Client: Our target is the DUF659 domain-containing protein from Rhizophagus clarus: MEVLFLKLPLLAIIMDKITDDYLRSVVNTIFYYRNEIKLVSVDFFEHVNNTTIEQVLMTTLTHFNIPFNLPRLFLSDSAAYMKKCYCEILSPLMPNLIYALCCAHILNLIGYV

The starting design is an 80-residue minibinder: PPPPPDSVIGRKLKAMIEAVENGGPPDIDFDELDEDVTEEDLQAYMEQFQKFVKKHKFSPEKALKLFIALIELLLYIIAR

A model of the two together, with the target as the first chain:
Amino acid sequence: MEVLFLKLPLLAIIMDKITDDYLRSVVNTIFYYRNEIKLVSVDFFEHVNNTTIEQVLMTTLTHFNIPFNLPRLFLSDSAAYMKKCYCEILSPLMPNLIYALCCAHILNLIGYV
Amino acid sequence: PPPPPDSVIGRKLKAMIEAVENGGPPDIDFDELDEDVTEEDLQAYMEQFQKFVKKHKFSPEKALKLFIALIELLLYIIAR
């Protein structure tokens, strides 16, 4: 496949945390790629922090064989550990990755709840 | 802090949202996106998006269309 002859679609990563009916933290990971949006991971934790977010994201990227230069946009809810994960972990590993806040509950906005 | 509603990007976001409110496609006009855009501008744009979406209480289908269009706009800005 001669990908260099097409503008390579870039990956956007969207992460959101909600609380389920059992008061567990549910971390949802969504990829936007090639004009498609997919829920690619749903992970359950008693507590979420920047290390948990890193682990979920790195595991998911590895599972899909996504190179670290493909993600260009990281969107998250306003939780402090999301920005901390970006600043301390993701940005050094993916120097072209740009961070922005998204709607407070992304899945509620787009109906994945 | 309130978003800059009269910026070029702010006006395009408002136009996208209004088009979807009226049942139309969230048409993105990239011709007016010749301005240099910083990471701080992107964040201001996302804040404006959040406020408009909260205000208008879109259906899930409309919210998905807007979200996809917003991601395409942001990636276009980032990649140029």

Where does it sit?

Consultant: Its second and third helices lie against a largely hydrophobic surface, including the target's strand residues Ile14, Tyr32, Ile37, Leu73 and Leu75 and the stretch from Ile98 to Ile110. Every structure and outcome here is computed, with no binder made or measured. Each candidate is compared with the template, meaning the best design so far, and all mutations are in the binder.

Client: Does Q43V+M46V+L74I+A79G cost us anything in binding to the target?

Consultant: No cost; predicted binding holds about level, and the template stays. On helix 2, Val43 cannot make Gln43's hydrogen bond to the backbone of target Leu101, and Val46 rests on target Ala100 instead of Leu101 and Cys102. Binder Gln50 gains a hydrogen bond to the target backbone, which may compensate.

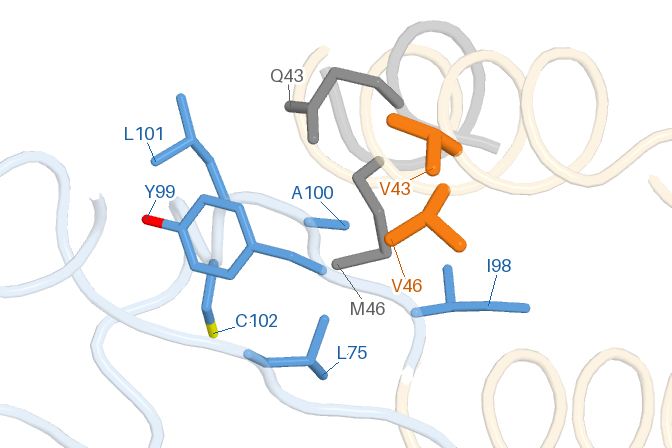
M46V and Q43V near target Ile98 to Cys102, with old side chains gray, new ones orange and target residues blue. In every panel, a dashed line is a polar contact in that particular model; the text goes by what most predictions agree on, which may be fewer bonds.

Client: Should I expect L33I+F67R+I71A+I78L to boost binding?

Consultant: No, expect a decline in predicted binding. Phe67, on helix 3, fills a hydrophobic patch including target Ile14, Ile37, Leu75 and Ile106. Arg67 instead forms a salt bridge with target Asp16, and the pose shifts. Binder Gln43 and Leu78 lose their hydrogen bonds with the target, so the new charge pair may not repay the losses.

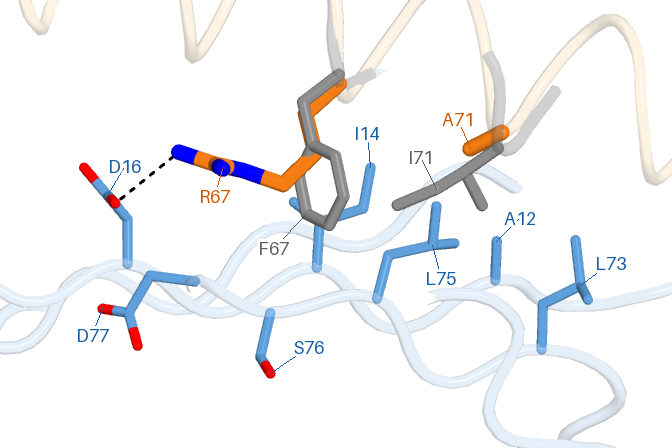
F67R and I71A near target Ile14, Asp16 and Leu75, with the old binder laid onto the new pose.

Client: Judge the Q43A+I68Q+E72H+L75Y variant: does binding drop?

Consultant: Yes, it drops in the prediction. Binder Tyr75 adds hydrogen bonds to the backbone of target Leu10 and Ala12, and His72 bonds to target Tyr32 and Asn35. But Ala43 has no lasting contact, and Gln68 leaves target Ile37. Those losses seem to outweigh the added polar contacts.

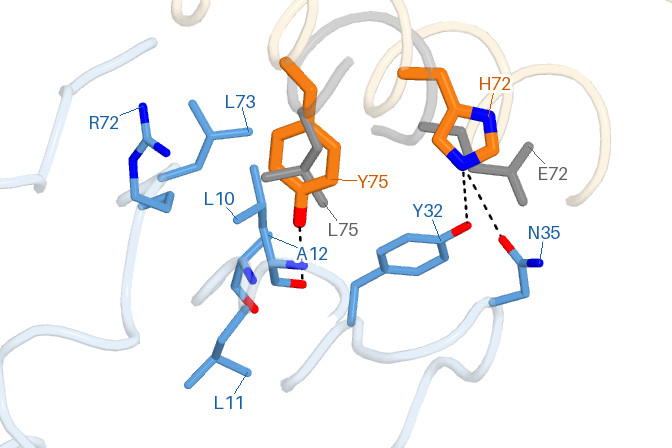
L75Y and E72H near target Leu10, Ala12, Tyr32 and Asn35.

Client: Does Q43G+F67I cost us any binding?

Consultant: Yes, predicted binding is lost to a degree, and no reliable pose emerges. Glycine removes Gln43's hydrogen-bonding side chain and tends to loosen helices, while isoleucine has less reach than Phe67 across the hydrophobic patch. Either could be responsible.

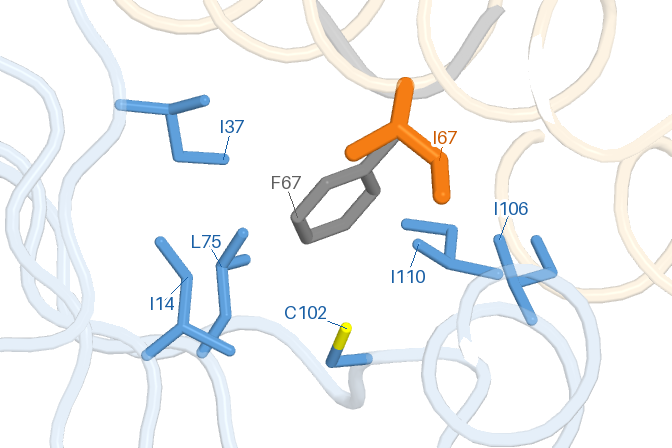
F67I with target Ile14, Ile37, Leu75 and Ile106.

Client: Should I expect I68T+I78Q to boost binding?

Consultant: No, expect a steep decline; the prediction cannot place the binder with confidence. In the template, Ile68 rests on target Ile37, and Ile78 on target Arg72, Leu73 and Ile98. Both replacements are polar, which probably suits these greasy contacts poorly.

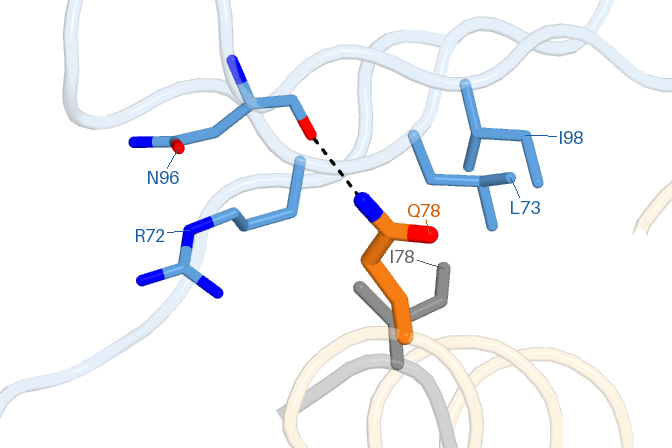
I78Q with target Arg72, Leu73 and Ile98.

Client: Judge E39D+L42I+P60S+E72K: does binding drop?

Consultant: No, predicted binding climbs, and this becomes the template. Pro60 only grazes the target, whereas Ser60 hydrogen-bonds to the backbone of target Leu109 and packs against Ile110. Binder Ile42 takes over from position 39 against target Ile98. These gains plausibly cover the hydrogen bond to target Tyr32 that leaves with Glu72, though no mutation is isolated.

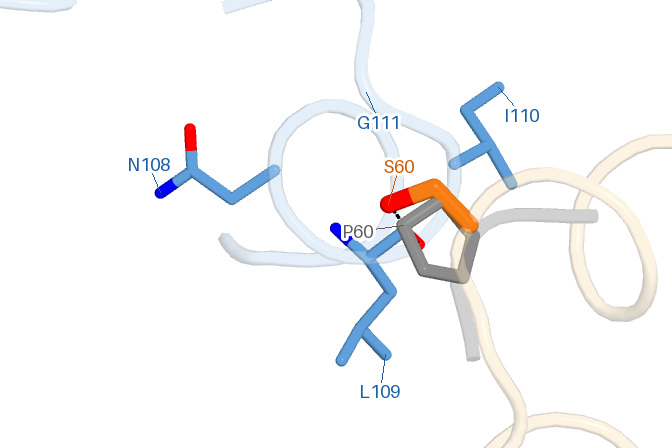
P60S beside target Asn108 to Gly111.

Client: Does Q50E+L74F+I78V+R80N cost us anything?

Consultant: Yes, the prediction is for weaker binding. Gln50 hydrogen-bonds to the backbone of target Cys103; Glu50 keeps only packing there, perhaps because a carboxylate cannot donate a hydrogen bond. The shorter Val78 loses target Leu73, while Phe74 finds no partner beyond the one Leu74 has.

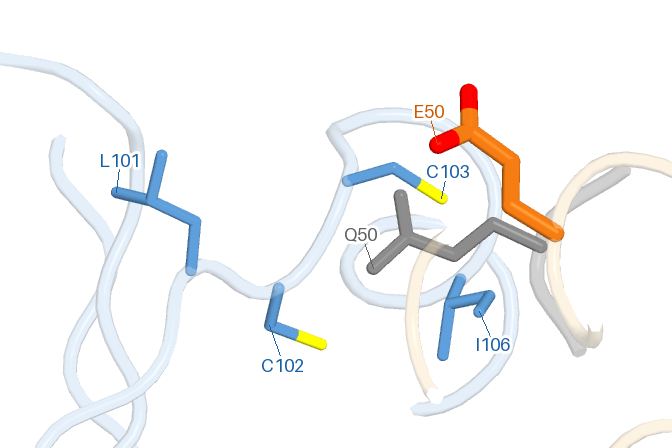
Q50E near target Cys102 and Cys103.

Client: Should I expect Q50V+F67M to boost binding?

Consultant: No, a decline is predicted. Val50 also gives up the bond to target Cys103. Met67 merely brushes target Ile37 and Leu109, so a flexible hydrophobic chain appears to be a poor substitute for Phe67's broad ring.

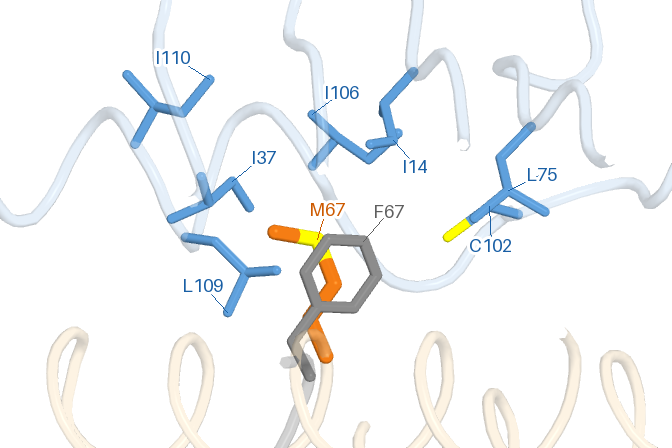
F67M near target Ile37, Leu75 and Leu109.

Client: Judge Q43L+Q50V+S60F: does binding drop?

Consultant: Yes, predicted binding drops sharply, with no trustworthy pose. The replaced residues hydrogen-bond to the target backbone at Leu101, Cys103 and Leu109, respectively. Hydrophobic side chains cannot do that, which likely leaves the binder poorly anchored.

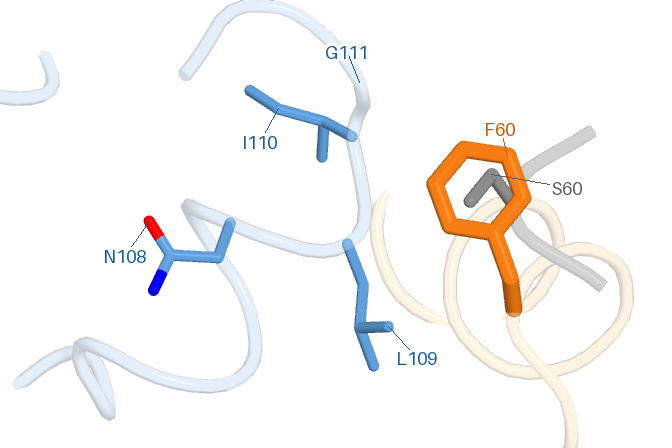
S60F beside target Leu109 and Ile110.

Client: Does Q43I+Q50L+I71L+I78V cost us binding?

Consultant: Yes, a large loss is predicted, and the placement is uncertain. Both glutamines again lose their hydrogen-bonding groups. The other mutations reshape helix 3 where Ile71 meets target Tyr32 and Leu75 and Ile78 meets target Leu73, so the blame cannot be divided.

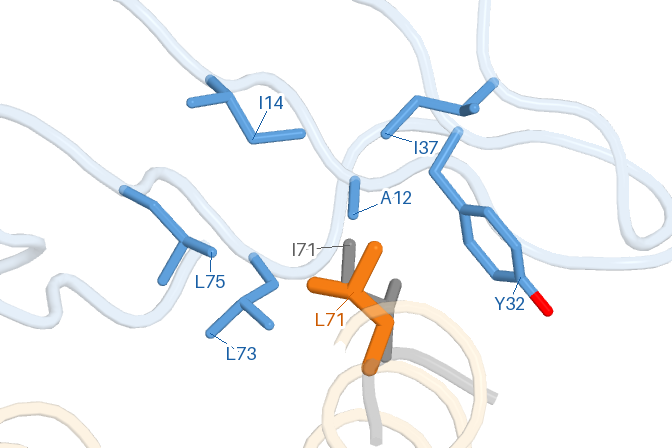
I71L among target Ile14, Tyr32 and Leu75.

Client: Should I expect I17V+E21K+I78L to boost binding?

Consultant: Yes, the prediction favors a boost, and all three enter the template. Binder positions 17 and 21, on helix 1, make no lasting target contact. Leu78 keeps Ile78's partners, target Arg72, Leu73 and Ile98. Binder Ala79 gains packing on target Leu10, but other contacts fade, so the contacts do not really explain the gain.

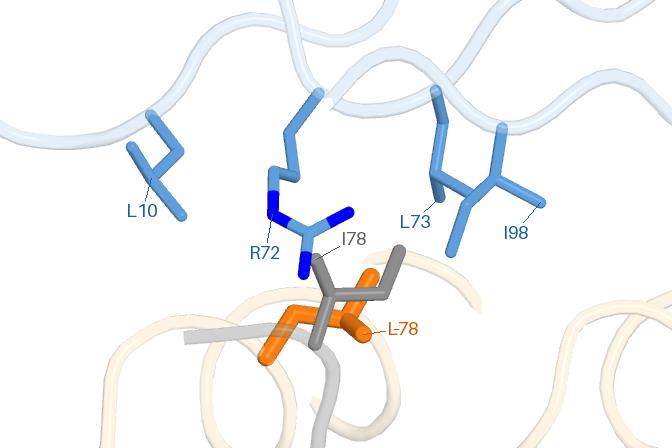
I78L with target Leu10, Arg72, Leu73 and Ile98.

Client: Judge Q43Y+I68V+L75I: does binding drop?

Consultant: Yes, it drops steeply in the prediction, which settles on no dependable pose. Tyrosine is much bulkier than Gln43, and valine shortens position 68's reach toward target Ile37. Isoleucine moves the branch point of binder Leu75, which sits against target Leu10, Tyr32 and Leu73. Any of these could spoil the fit.

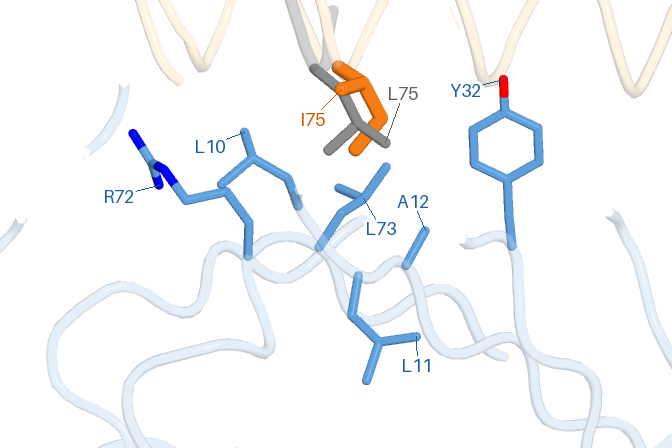
L75I near target Leu10, Tyr32 and Leu73.

Client: Does M46L+Q50E+F67I cost us anything?

Consultant: Yes, much predicted binding is lost. Leu46 touches target Ala100 instead of Leu75 and Cys102, and Glu50 loses the backbone bond that Gln50 now makes to target Leu101. Ile67 trades Phe67's broad patch for target Ile106 alone. The middle of the interface appears to thin out.

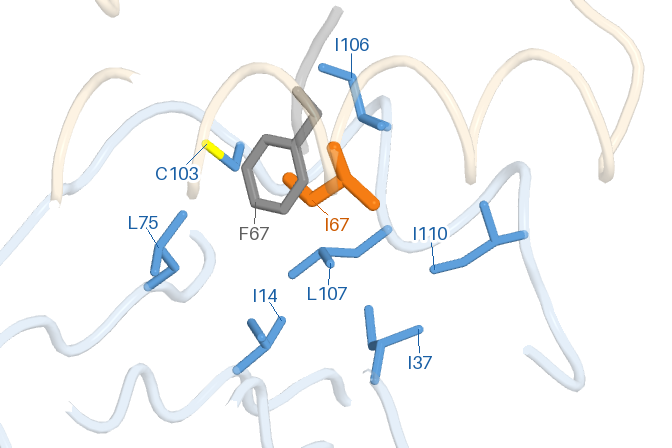
F67I near target Ile14, Ile37, Leu75 and Ile106.

Client: Should I expect F67R+I71A to boost binding?

Consultant: Yes, a boost is predicted, and the pair joins the template. Arg67 leaves much of the hydrophobic patch to pair with target Asp16 and lie along target Leu75 and Ser76. Ala71 keeps target Leu75 but releases Tyr32, and its small size may let the helix resettle. In the shifted pose, binder Asp39 forms a salt bridge with target Arg72, and Gln43 bonds to the backbone of target Tyr99.

The same pair appears in an earlier candidate with weaker predicted binding, but that one carries L33I and lacks several template mutations, including E39D. Context evidently matters.

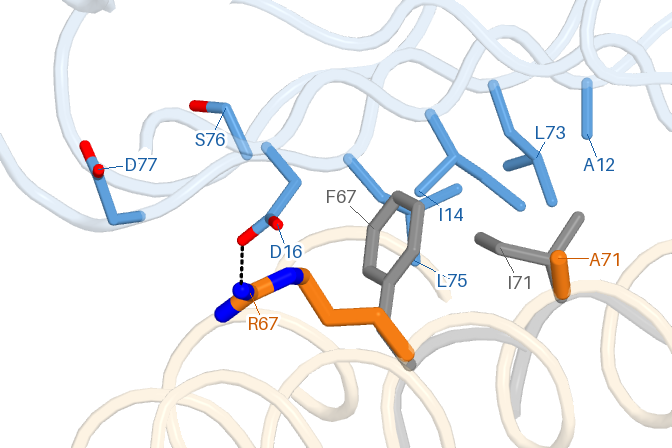
F67R and I71A near target Asp16, Leu75 and Ser76, with the old binder laid onto the new pose.

Client: Judge A71F+L74Q: does binding drop?

Consultant: Yes, predicted binding drops a long way, and the binder adopts a different pose. Phe71 reaches target Ile14, Tyr32, Ile37 and Leu75, while Gln74 abandons target Leu73 for the backbone of Leu101 and Cys103. The new contacts look attractive, but they probably come at the expense of the template's arrangement.

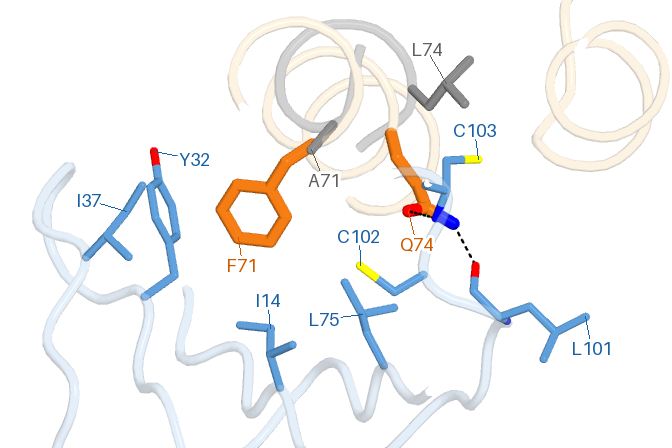
A71F and L74Q near target Tyr32, Leu75, Leu101 and Cys103, with the old binder laid onto the new pose.

Client: Does P1N+Q50N+L75A+A79E cost us any binding?

Consultant: No, it gains predicted binding and becomes the template. Ala75 keeps target Leu10 and Tyr32 while shedding the leucine's other contacts. Glu79 packs against target Leu10 and hydrogen-bonds to its backbone, replacing Ala79's backbone bond to target Lys7; binder Leu78 also reaches that leucine. The smaller residue 75 may help the helix end settle there. Asn50 loses Gln50's bond to target Ser76, so that bond seems dispensable, and Asn1 makes no lasting contact.

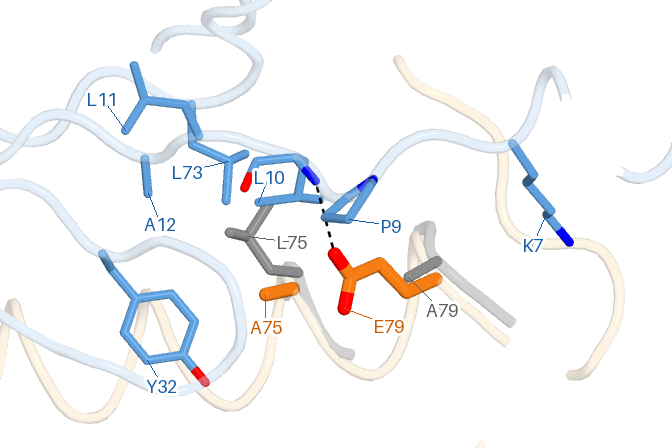
L75A and A79E near target Lys7, Leu10 and Tyr32.

Client: Should I expect I42L+I68R+A75L+E79I to boost binding?

Consultant: No, expect a large predicted decline, with no convincing pose. Arg68 puts a charge where isoleucine meets target Ile14 and Ile37, and Ile79 cannot make the side-chain bond to target Leu10. Leucine at binder positions 42 and 75 is accommodated in earlier templates, so I suspect the other mutations more, without proof.

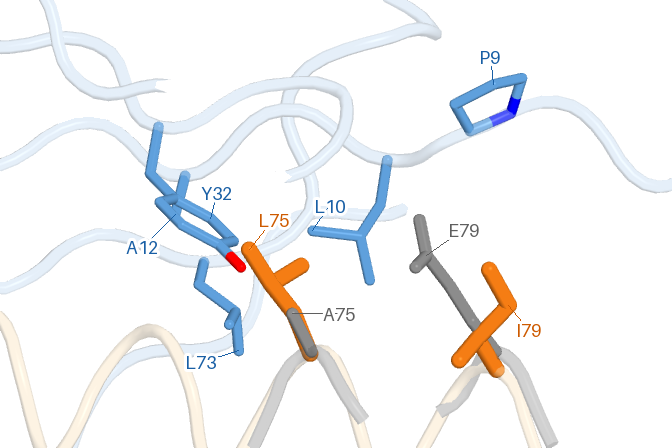
A75L and E79I near target Leu10 and Tyr32, with the variant laid onto the earlier design's pose.

Client: Judge L78Q+E79D: does binding drop?

Consultant: Yes, predicted binding falls sharply, and the binder's position is unresolved. Gln78 puts a polar group where leucine nestles against target Leu10, Arg72 and Leu73. Asp79 keeps glutamate's charge but may be too short to reach the backbone of target Leu10.

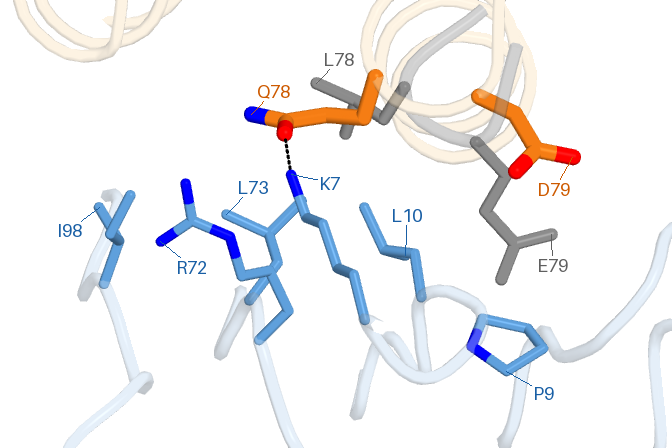
L78Q and E79D near target Leu10, Arg72 and Leu73.

Client: Which design comes out best?

Consultant: The template completed by P1N+Q50N+L75A+A79E, which also carries E39D+L42I+P60S+E72K, I17V+E21K+I78L and F67R+I71A. It is predicted to bind far better than the start, with a confidently modelled interface.

Its sequence is: NPPPPDSVIGRKLKAMVEAVKNGGPPDIDFDELDEDVTDEDIQAYMEQFNKFVKKHKFSSEKALKLRIALAKLLAYILER

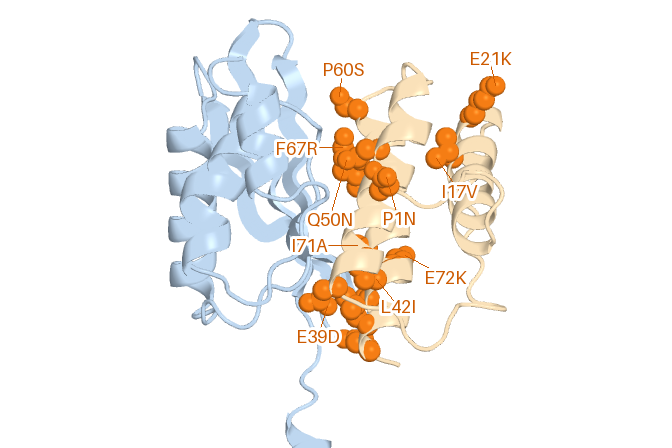
The whole final complex, with the target pale blue, the binder pale orange and side chains that differ from the start as orange spheres.

Client: So what does this target want from a binder?

Consultant: The predictions favor hydrophobic packing held in register by well-placed polar groups. On binder helix 3, that means Ile68 against target Ile14 and Ile37, Leu70 against target Leu75, and Leu74 and Leu78 against target Leu73, with small alanines at 71 and 75. Arg67 pairs with target Asp16, given the right context, and Glu79 reaches the backbone of target Leu10.

On helix 2, they favor Asp39 opposite target Arg72, hydrophobic Ile42 and Met46 around target Ile98, and Gln43 bonding to the backbone of target Tyr99.

They disfavor polar residues at binder positions 68, 74 and 78, smaller hydrophobic substitutes for Phe67, bulk at 71 once the pose has shifted, and removing several backbone hydrogen bonds at once. Because the mutations come in groups, these preferences are inferences about combinations.